# Side-chain edits in a minibinder against a hemerythrin-like protein

The target was a hemerythrin-like domain-containing protein from Bacillales.

Target sequence: MSGPSLRQKHAHHAIHQGGLSGAITKTDEMEELLAAKEFEVARQAADHLLEYWETRILSHADAEEEDFYKEVVEQNPDLSEVVVKLTRDHDLLRIIATDIKQMLNDAGLTLEVVQQFHALLVINAIHSRDEERLLLGEPTI

Starting minibinder, 94 residues: SDPAADAVLEEKREAVWEAVKAEFGAEADEEQLREIHKEIMLQLSVELNDPSSRMFFARKSGVSQSDPDFAKKAFEFYLPRALKRFAKAMRMLR

Structure prediction before any mutation:
Amino acid sequence: MSGPSLRQKHAHHAIHQGGLSGAITKTDEMEELLAAKEFEVARQAADHLLEYWETRILSHADAEEEDFYKEVVEQNPDLSEVVVKLTRDHDLLRIIATDIKQMLNDAGLTLEVVQQFHALLVINAIHSRDEERLLLGEPTI
Amino acid sequence: SDPAADAVLEEKREAVWEAVKAEFGAEADEEQLREIHKEIMLQLSVELNDPSSRMFFARKSGVSQSDPDFAKKAFEFYLPRALKRFAKAMRMLR
């Protein structure tokens, strides 16, 4: 018996949906506060959004690299290159989160920071689709 | 976590399930809907407890965080927003 069950696929998919949904929520809230010219509160929302990326999403990415990706490659060595590319996606998220932290410290909640938060959403969505299609969506399950 | 938020979420668990079915039932089977329900409940729990989300609701609604019905009113504010944002996430992950 190889490959994840349909239940495991649905659970992974819902977790990715939930993680992305939470990030969208906090991004929208930050932007609504900026539009309302609530700059101090918007900065607090940006700080909490960055923390959300670091604790909810990037900690989960760490666990995938330590456990899930290793299991996938062990069971199917032909997926090694795919796992390397998926890990690179995680690295991009880490780079952007670090850049956002630096920019917030240097210049506060600027338009460039908002753009970087949106980049995180796009990259995370592409990464999650690829991960599910390539690692979880085997036709033989 | 806030006891008032936990109590509202437990009281409203079935209402959230009905809302999830109404929103996503045409495109998801029951096993998928159960997983979506679980994630929406987690998202609502975060929103009702997160200082940023609580402050956002308070400012948008004018409801004081000291209002004894704060958690219930926050739940009513966040449920439709959670469904909308989850639907957006689903579209992005297609």

All structures and binding outcomes here came from computation, and none was measured.

The first mutant carried Gln32→Asn, in the binder's second helix, and ranked about level with the starting design. Glutamine had rested against target His10, and asparagine, which offers the same amide on a shorter side chain, did likewise. The extra reach seemed unnecessary. The starting design remained the template, the best design so far and the base for the next edit.

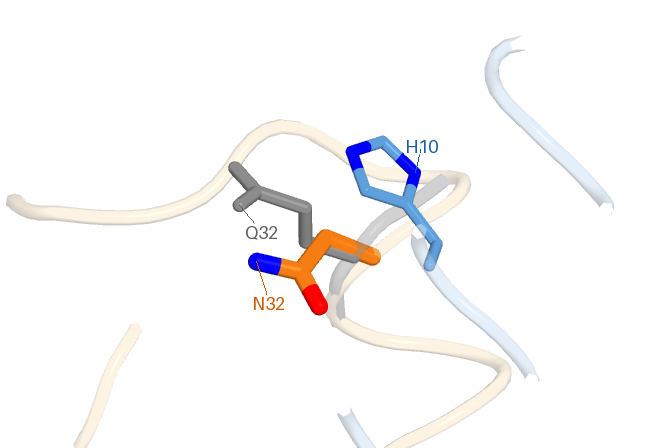
Gln32→Asn beside target His10, with the old side chain in gray, the new one in orange and the target in blue. These views use one predicted model apiece and draw its polar contacts as dashes; the text goes by what most predictions agree on, which may be fewer bonds.

Met55→Glu, in the third helix, left predicted affinity essentially unchanged. Methionine had lain against target Val41, whereas glutamate only grazed it. A carboxylate is a poor partner for valine, so the lack of a penalty suggested that this hydrophobic contact contributed little. The template kept methionine.

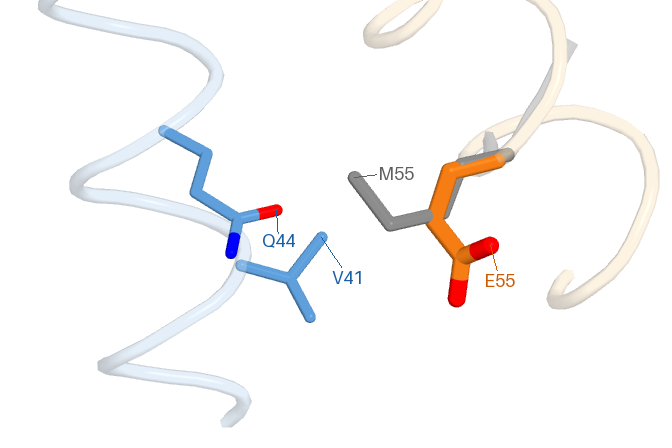
Met55→Glu, with target Val41 and Gln44.

Glu31→Met + Ala89→Tyr ranked far worse than the template. Binder Glu31, in the second helix, had formed a salt bridge with target Arg7, and Ala89, in the fourth, had nestled against target Gln17, Leu20 and Ser21. The mutant could not be placed reliably on the target, so its contacts were unknown. Losing the charge pair or forcing a large ring into alanine's space could have been responsible, and both edits were dropped.

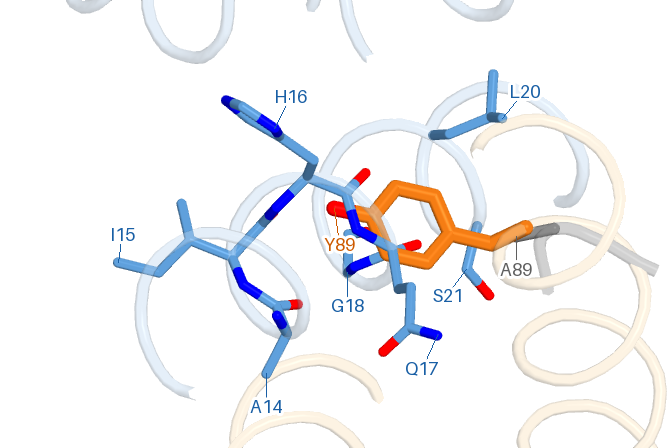
Ala89→Tyr, with the mutant laid onto the template's pose, among target Ala14, Ile15, His16, Gln17, Gly18, Leu20 and Ser21.

With Leu93→Met, at the end of the fourth helix, predicted affinity was higher. Leucine had touched target His16, Gln17, Leu20 and Ala125. Methionine kept them all and also reached Ser128, so its longer, unbranched chain probably fitted better between these helical stretches of the target. The gain came even though neighboring binder Met92 lost its contact with target Leu20 and its backbone hydrogen bond to Arg129. This mutant became the template.

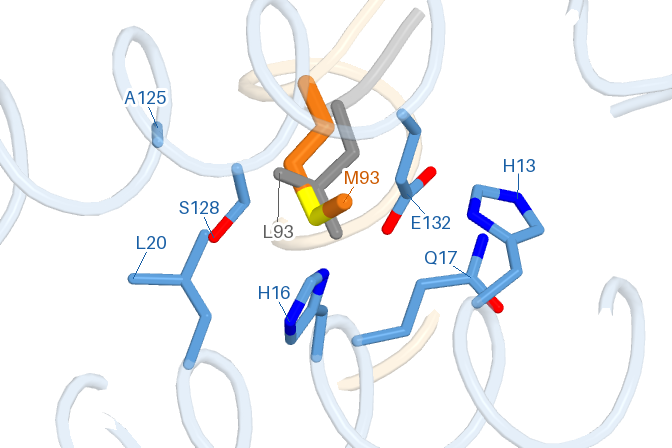
Leu93→Met, with target His13, His16, Gln17, Leu20, Ala125, Ser128 and Glu132.

Glu47→Arg + Phe86→Leu made no real difference to the ranking. In the second helix, arginine leaned on target Thr25, which glutamate had hardly reached, but brought its positive charge near target Lys26. In the fourth, leucine kept phenylalanine's contact with target Gln17 and the backbone hydrogen bond to Ser21, while giving up the packing against Gly18 and Ser21. Gains and losses may have offset each other. Neither edit was kept.

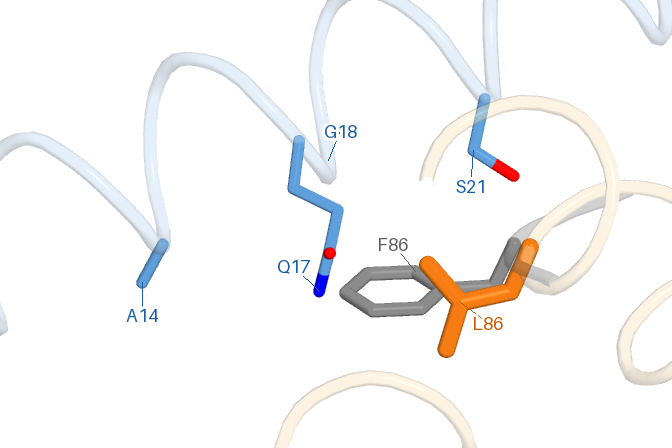
Phe86→Leu, with target Ala14, Gln17, Gly18 and Ser21.

Glu39→Gln + Arg59→Val ranked better, and both edits entered the template. Each removed a salt bridge. In the second helix, glutamine stayed against target Ala14 and Ile15 without glutamate's pairing with target Arg56. In the third, arginine had paired with target Glu38 and touched Val41, whereas valine sat against Leu33 and Glu38. Exposed salt bridges often repay little of the cost of shedding water, which may explain why neutral residues suited these partly nonpolar surroundings. Neither edit was tested alone, so the credit belonged to the pair.

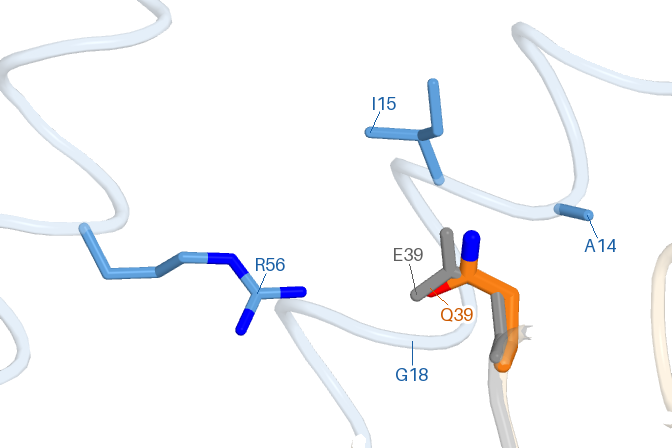
Glu39→Gln, with target Ala14, Ile15, Gly18 and Arg56.

Lys88→Arg, in the fourth helix, was expected neither to help nor to hurt. Both side chains lay along target Ile24, and arginine added a salt bridge to target Asp28. Competition from water may have left that new pairing with little net value. Lysine stayed in the template.

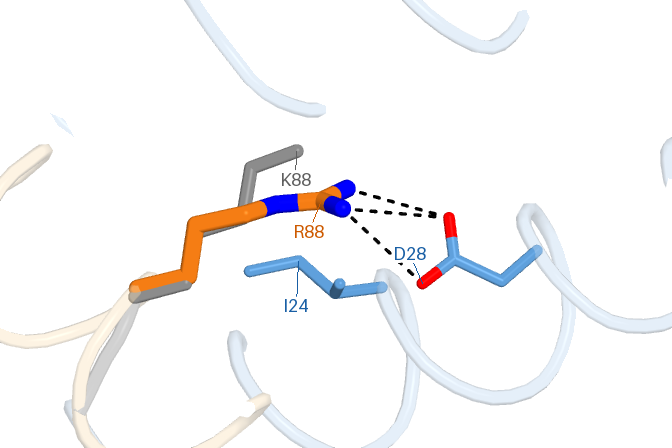
Lys88→Arg, with target Ile24 and Asp28.

For Phe86→Ser + Met92→Leu, both in the fourth helix, predicted affinity was far lower. Serine hydrogen-bonded to target Gln17 but could not replace the ring that had covered Gln17, Gly18 and Ser21. Leucine touched target Leu20 instead of methionine's partners, Ile24, Leu121 and Ala125. Lost nonpolar packing was a likely cause, though either site could have been to blame, and leucine had earlier been tolerated at binder position 86. The pair was discarded.

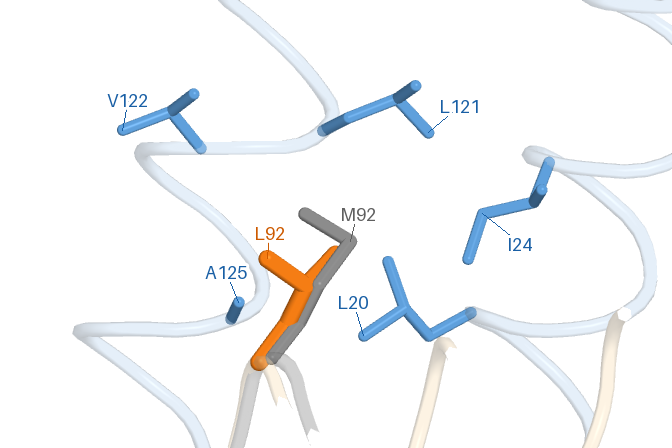
Met92→Leu, with target Leu20, Ile24, Leu121, Val122 and Ala125.

Lys60→Phe + Met90→Leu ranked worse and was also set aside. In the third helix, lysine's salt bridge to target Glu32 gave way to a ring lying against Glu32 and Leu33, and binder Val59 lost touch with that same leucine. In the fourth helix, Leu90 kept methionine's contacts with target Gln17 and Ile141. Covering a carboxylate while removing its partner charge could have been costly, but the two edits were not separated.

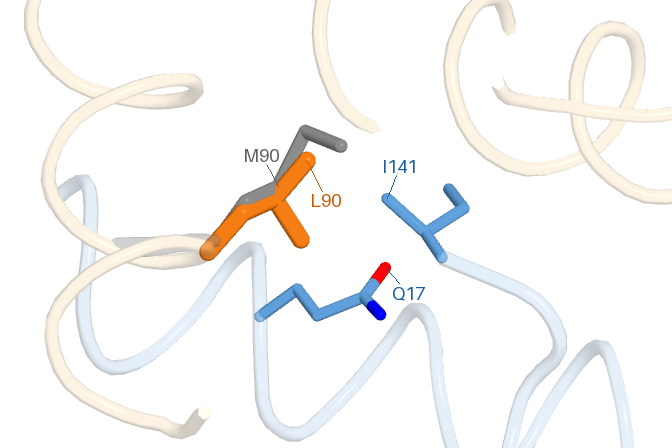
Met90→Leu, with target Gln17 and Ile141.

Predicted affinity held steady with Met55→Arg. Arginine's long stem preserved the contact with target Val41, and its tip added a hydrogen bond to Gln44. Neutral, acidic and basic side chains had now fared alike at this binder position, suggesting that the target asked little of it. The edit was not carried forward.

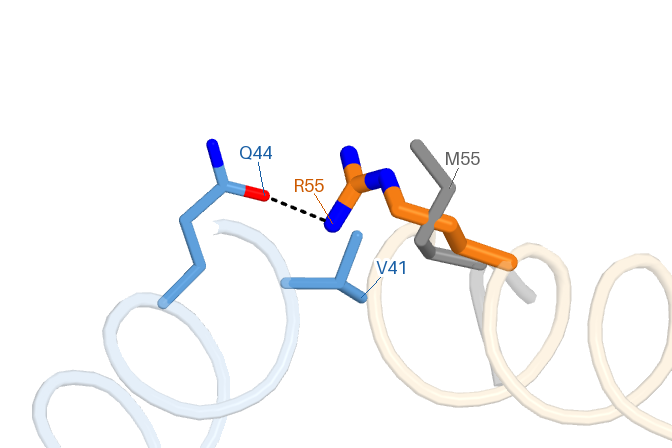
Met55→Arg, with target Val41 and Gln44.

Ser52→Phe + Arg85→Ser gave higher predicted affinity and became the template. At position 52 in the third helix, serine had touched only target His48, while phenylalanine spread across Val41, Gln44, Ala45 and His48. In the fourth helix, Ser85 gave up arginine's salt bridges to target Asp28 and Glu32, stayed against Ile24, and hydrogen-bonded to Ser21 and Thr25. Binder Gln43 also gained hydrogen bonds to those two residues. The ring plausibly buried more surface while the small hydroxyl suited the target's own hydroxyls, although their separate shares were unknown.

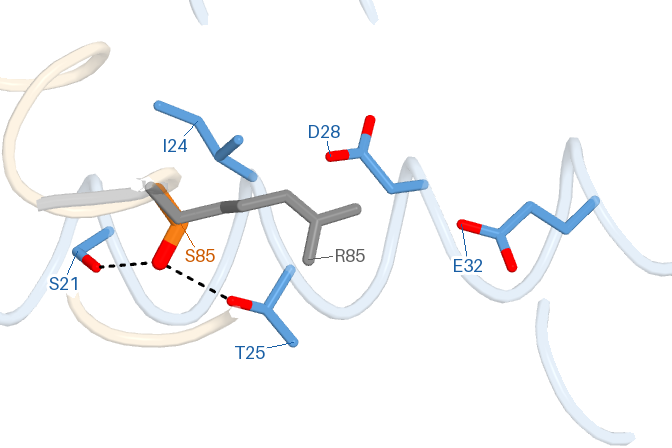
Arg85→Ser, with target Ser21, Ile24, Thr25, Asp28 and Glu32.

Glu27→Asn + Ala89→Tyr was expected to hurt badly and was rejected. Glu27, in the binder's first helix, had only brushed target Ile141, and asparagine made no lasting contact. Tyrosine met the same target residues as alanine, Gln17, Leu20 and Ser21, but the binder's second helix lost contacts with target His10, Ala11 and Ala14. Both mutants containing Tyr89 had ranked far worse, which suggested that its bulk disturbed the fit, though it was never tried alone.

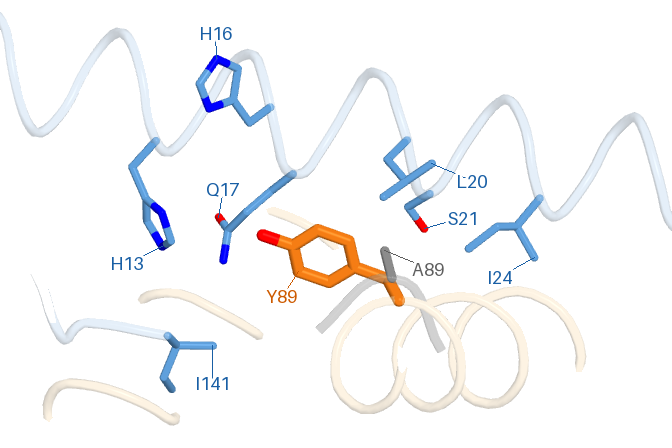
Ala89→Tyr, with target His13, His16, Gln17, Leu20, Ser21, Ile24 and Ile141.

Ala82→Asn + Ser85→Thr, both in the fourth helix, ranked alongside the template and did not replace it. Asparagine, like alanine, stayed at the fringe of the interface near target Ser21. Threonine retained serine's hydrogen bonds to target Ser21 and Thr25, consistent with either small hydroxyl side chain serving there.

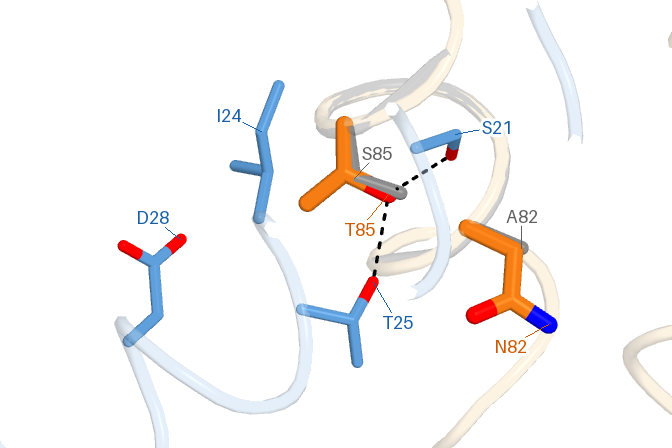
Ala82→Asn + Ser85→Thr, with target Ser21, Ile24, Thr25 and Asp28.

Gln32→Ser + Glu35→Asp shortened two side chains in the second helix, with little effect on predicted affinity. Serine hydrogen-bonded to target His10, where glutamine had simply rested. Aspartate kept glutamate's contact with His10 and exchanged target Ala11 for Ala14. This region appeared to accept several polar arrangements, and the template stood.

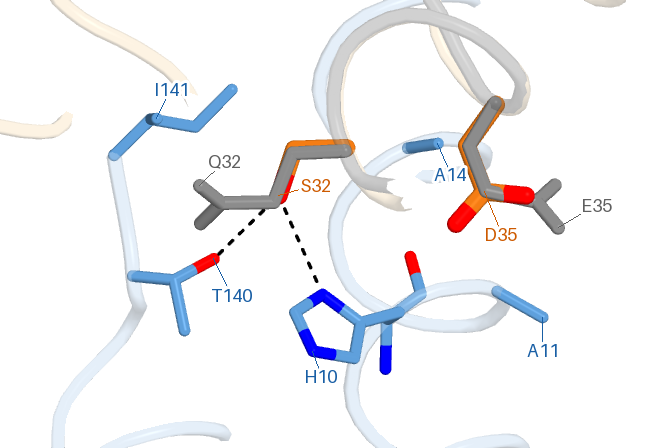
Gln32→Ser + Glu35→Asp, with target His10, Ala11, Ala14, Thr140 and Ile141.

The ranking scarcely moved with Arg81→Lys, in the fourth helix. Arginine had formed a salt bridge with target Glu32, and lysine paired with Glu29 instead. Those glutamates lay about a turn apart on the target helix, so either positive side chain could apparently find a partner. Arginine was retained.

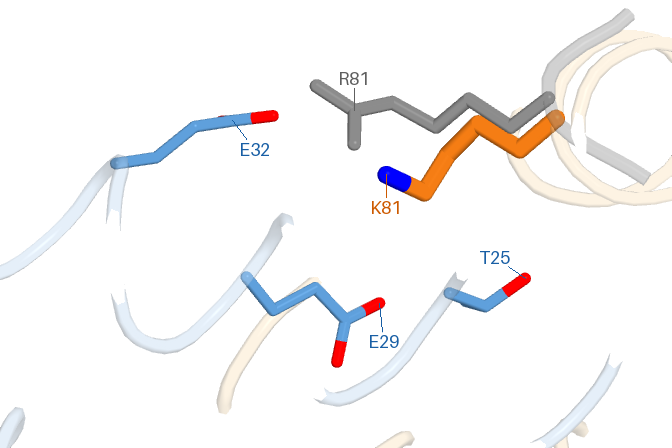
Arg81→Lys, with target Thr25, Glu29 and Glu32.

Glu27→Leu + Ala28→Met, where the first helix ran into a loop, came out about even with the template. Both original residues had made only glancing contact with target Ile141, and neither replacement settled on the target. The added hydrophobic surface seemingly had nothing to bury itself against, and the edits were left behind.

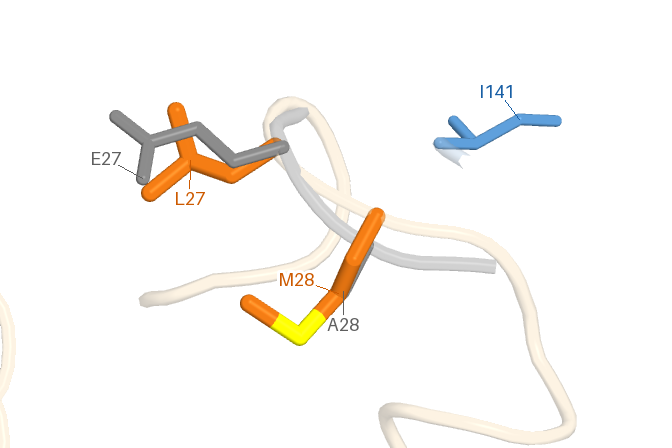
Glu27→Leu + Ala28→Met, with target Ile141.

Gln32→Glu + Pro80→Arg brought no appreciable change in predicted affinity. The binder's new glutamate stayed against target His10, touched Ile141 and hydrogen-bonded to Thr140. Those last two residues formed the tip of the target chain, where flexibility may make contacts less valuable. Binder position 80, in the fourth helix, had no stable target contact as proline or arginine. Neither edit was adopted.

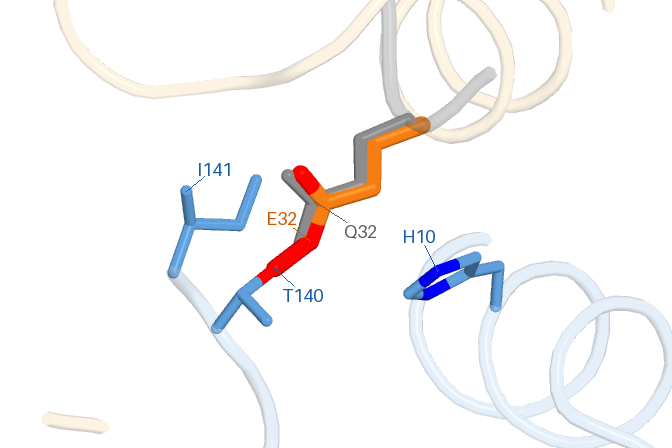
Gln32→Glu, with target His10, Thr140 and Ile141.

Ala28→His + Asp50→His, both in binder loops, ranked much like the template. His28 made fuller contact with target Ile141 than alanine had. His50 kept aspartate's hydrogen bond to target His48 and also lay against it. The contacts did not explain why this extra packing brought no gain, and the template was unchanged.

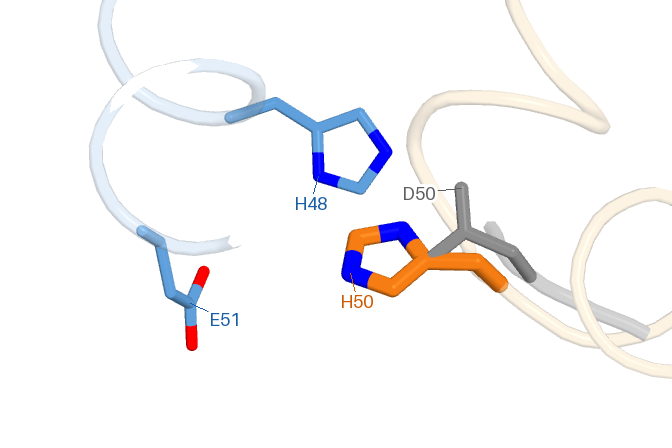
Asp50→His, with target His48 and Glu51.

Gln32→Glu on its own was predicted to be neutral and was not kept. Glutamate again preserved the contact with target His10, reached Ile141 and hydrogen-bonded to Thr140. This made it unlikely that Pro80→Arg had masked a benefit in the earlier pair.

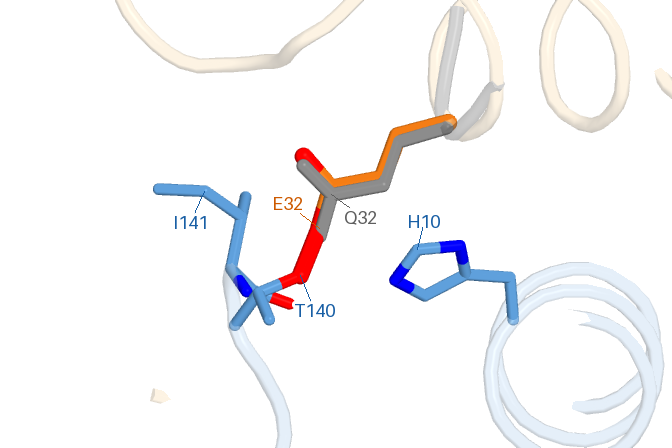
Gln32→Glu as a single edit, with target His10, Thr140 and Ile141.

The best design overall carried Glu39→Gln + Ser52→Phe + Arg59→Val + Arg85→Ser + Leu93→Met. It ranked far better than the starting design, and its interface was predicted with confidence.

Final sequence: SDPAADAVLEEKREAVWEAVKAEFGAEADEEQLREIHKQIMLQLSVELNDPFSRMFFAVKSGVSQSDPDFAKKAFEFYLPRALKSFAKAMRMMR

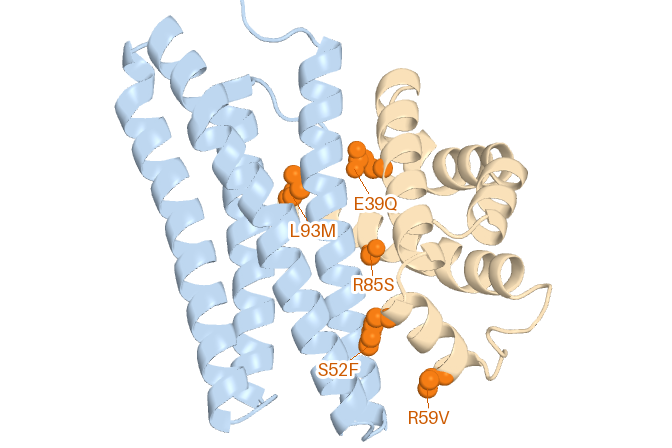
The whole final complex, with the target in pale blue, the binder in pale orange and the side chains that differ from the start as orange spheres.

The predictions favored a binder whose fourth helix fitted closely along the target from His16 to Thr25 and reached across to Leu121, Ala125 and Ser128. Methionine at binder position 93 was the only improvement isolated as a single edit. Around it, the favored pattern was a small alanine at 89, sizable nonpolar side chains at 86 and 92, and serine or threonine at 85, hydrogen-bonding to target Ser21 and Thr25 alongside binder Gln43.

Elsewhere, on the evidence of paired edits, the predictions favored an aromatic ring at binder position 52 against the target patch from Val41 to His48, neutral glutamine at 39 and compact valine at 59. The best design also kept positive side chains at 60 and 81, facing the target's acidic patch around Glu32. Binder positions 28, 32 and 55 accepted varied replacements, and extra polar contacts at the margins earned no predicted gain.

The changes to avoid, each seen only in a double mutant, were tyrosine at binder position 89, serine at 86 together with leucine at 92, and phenylalanine at 60 together with leucine at 90. Overall, the predictions favored close packing and well-placed neutral hydrogen bonds over additional salt bridges.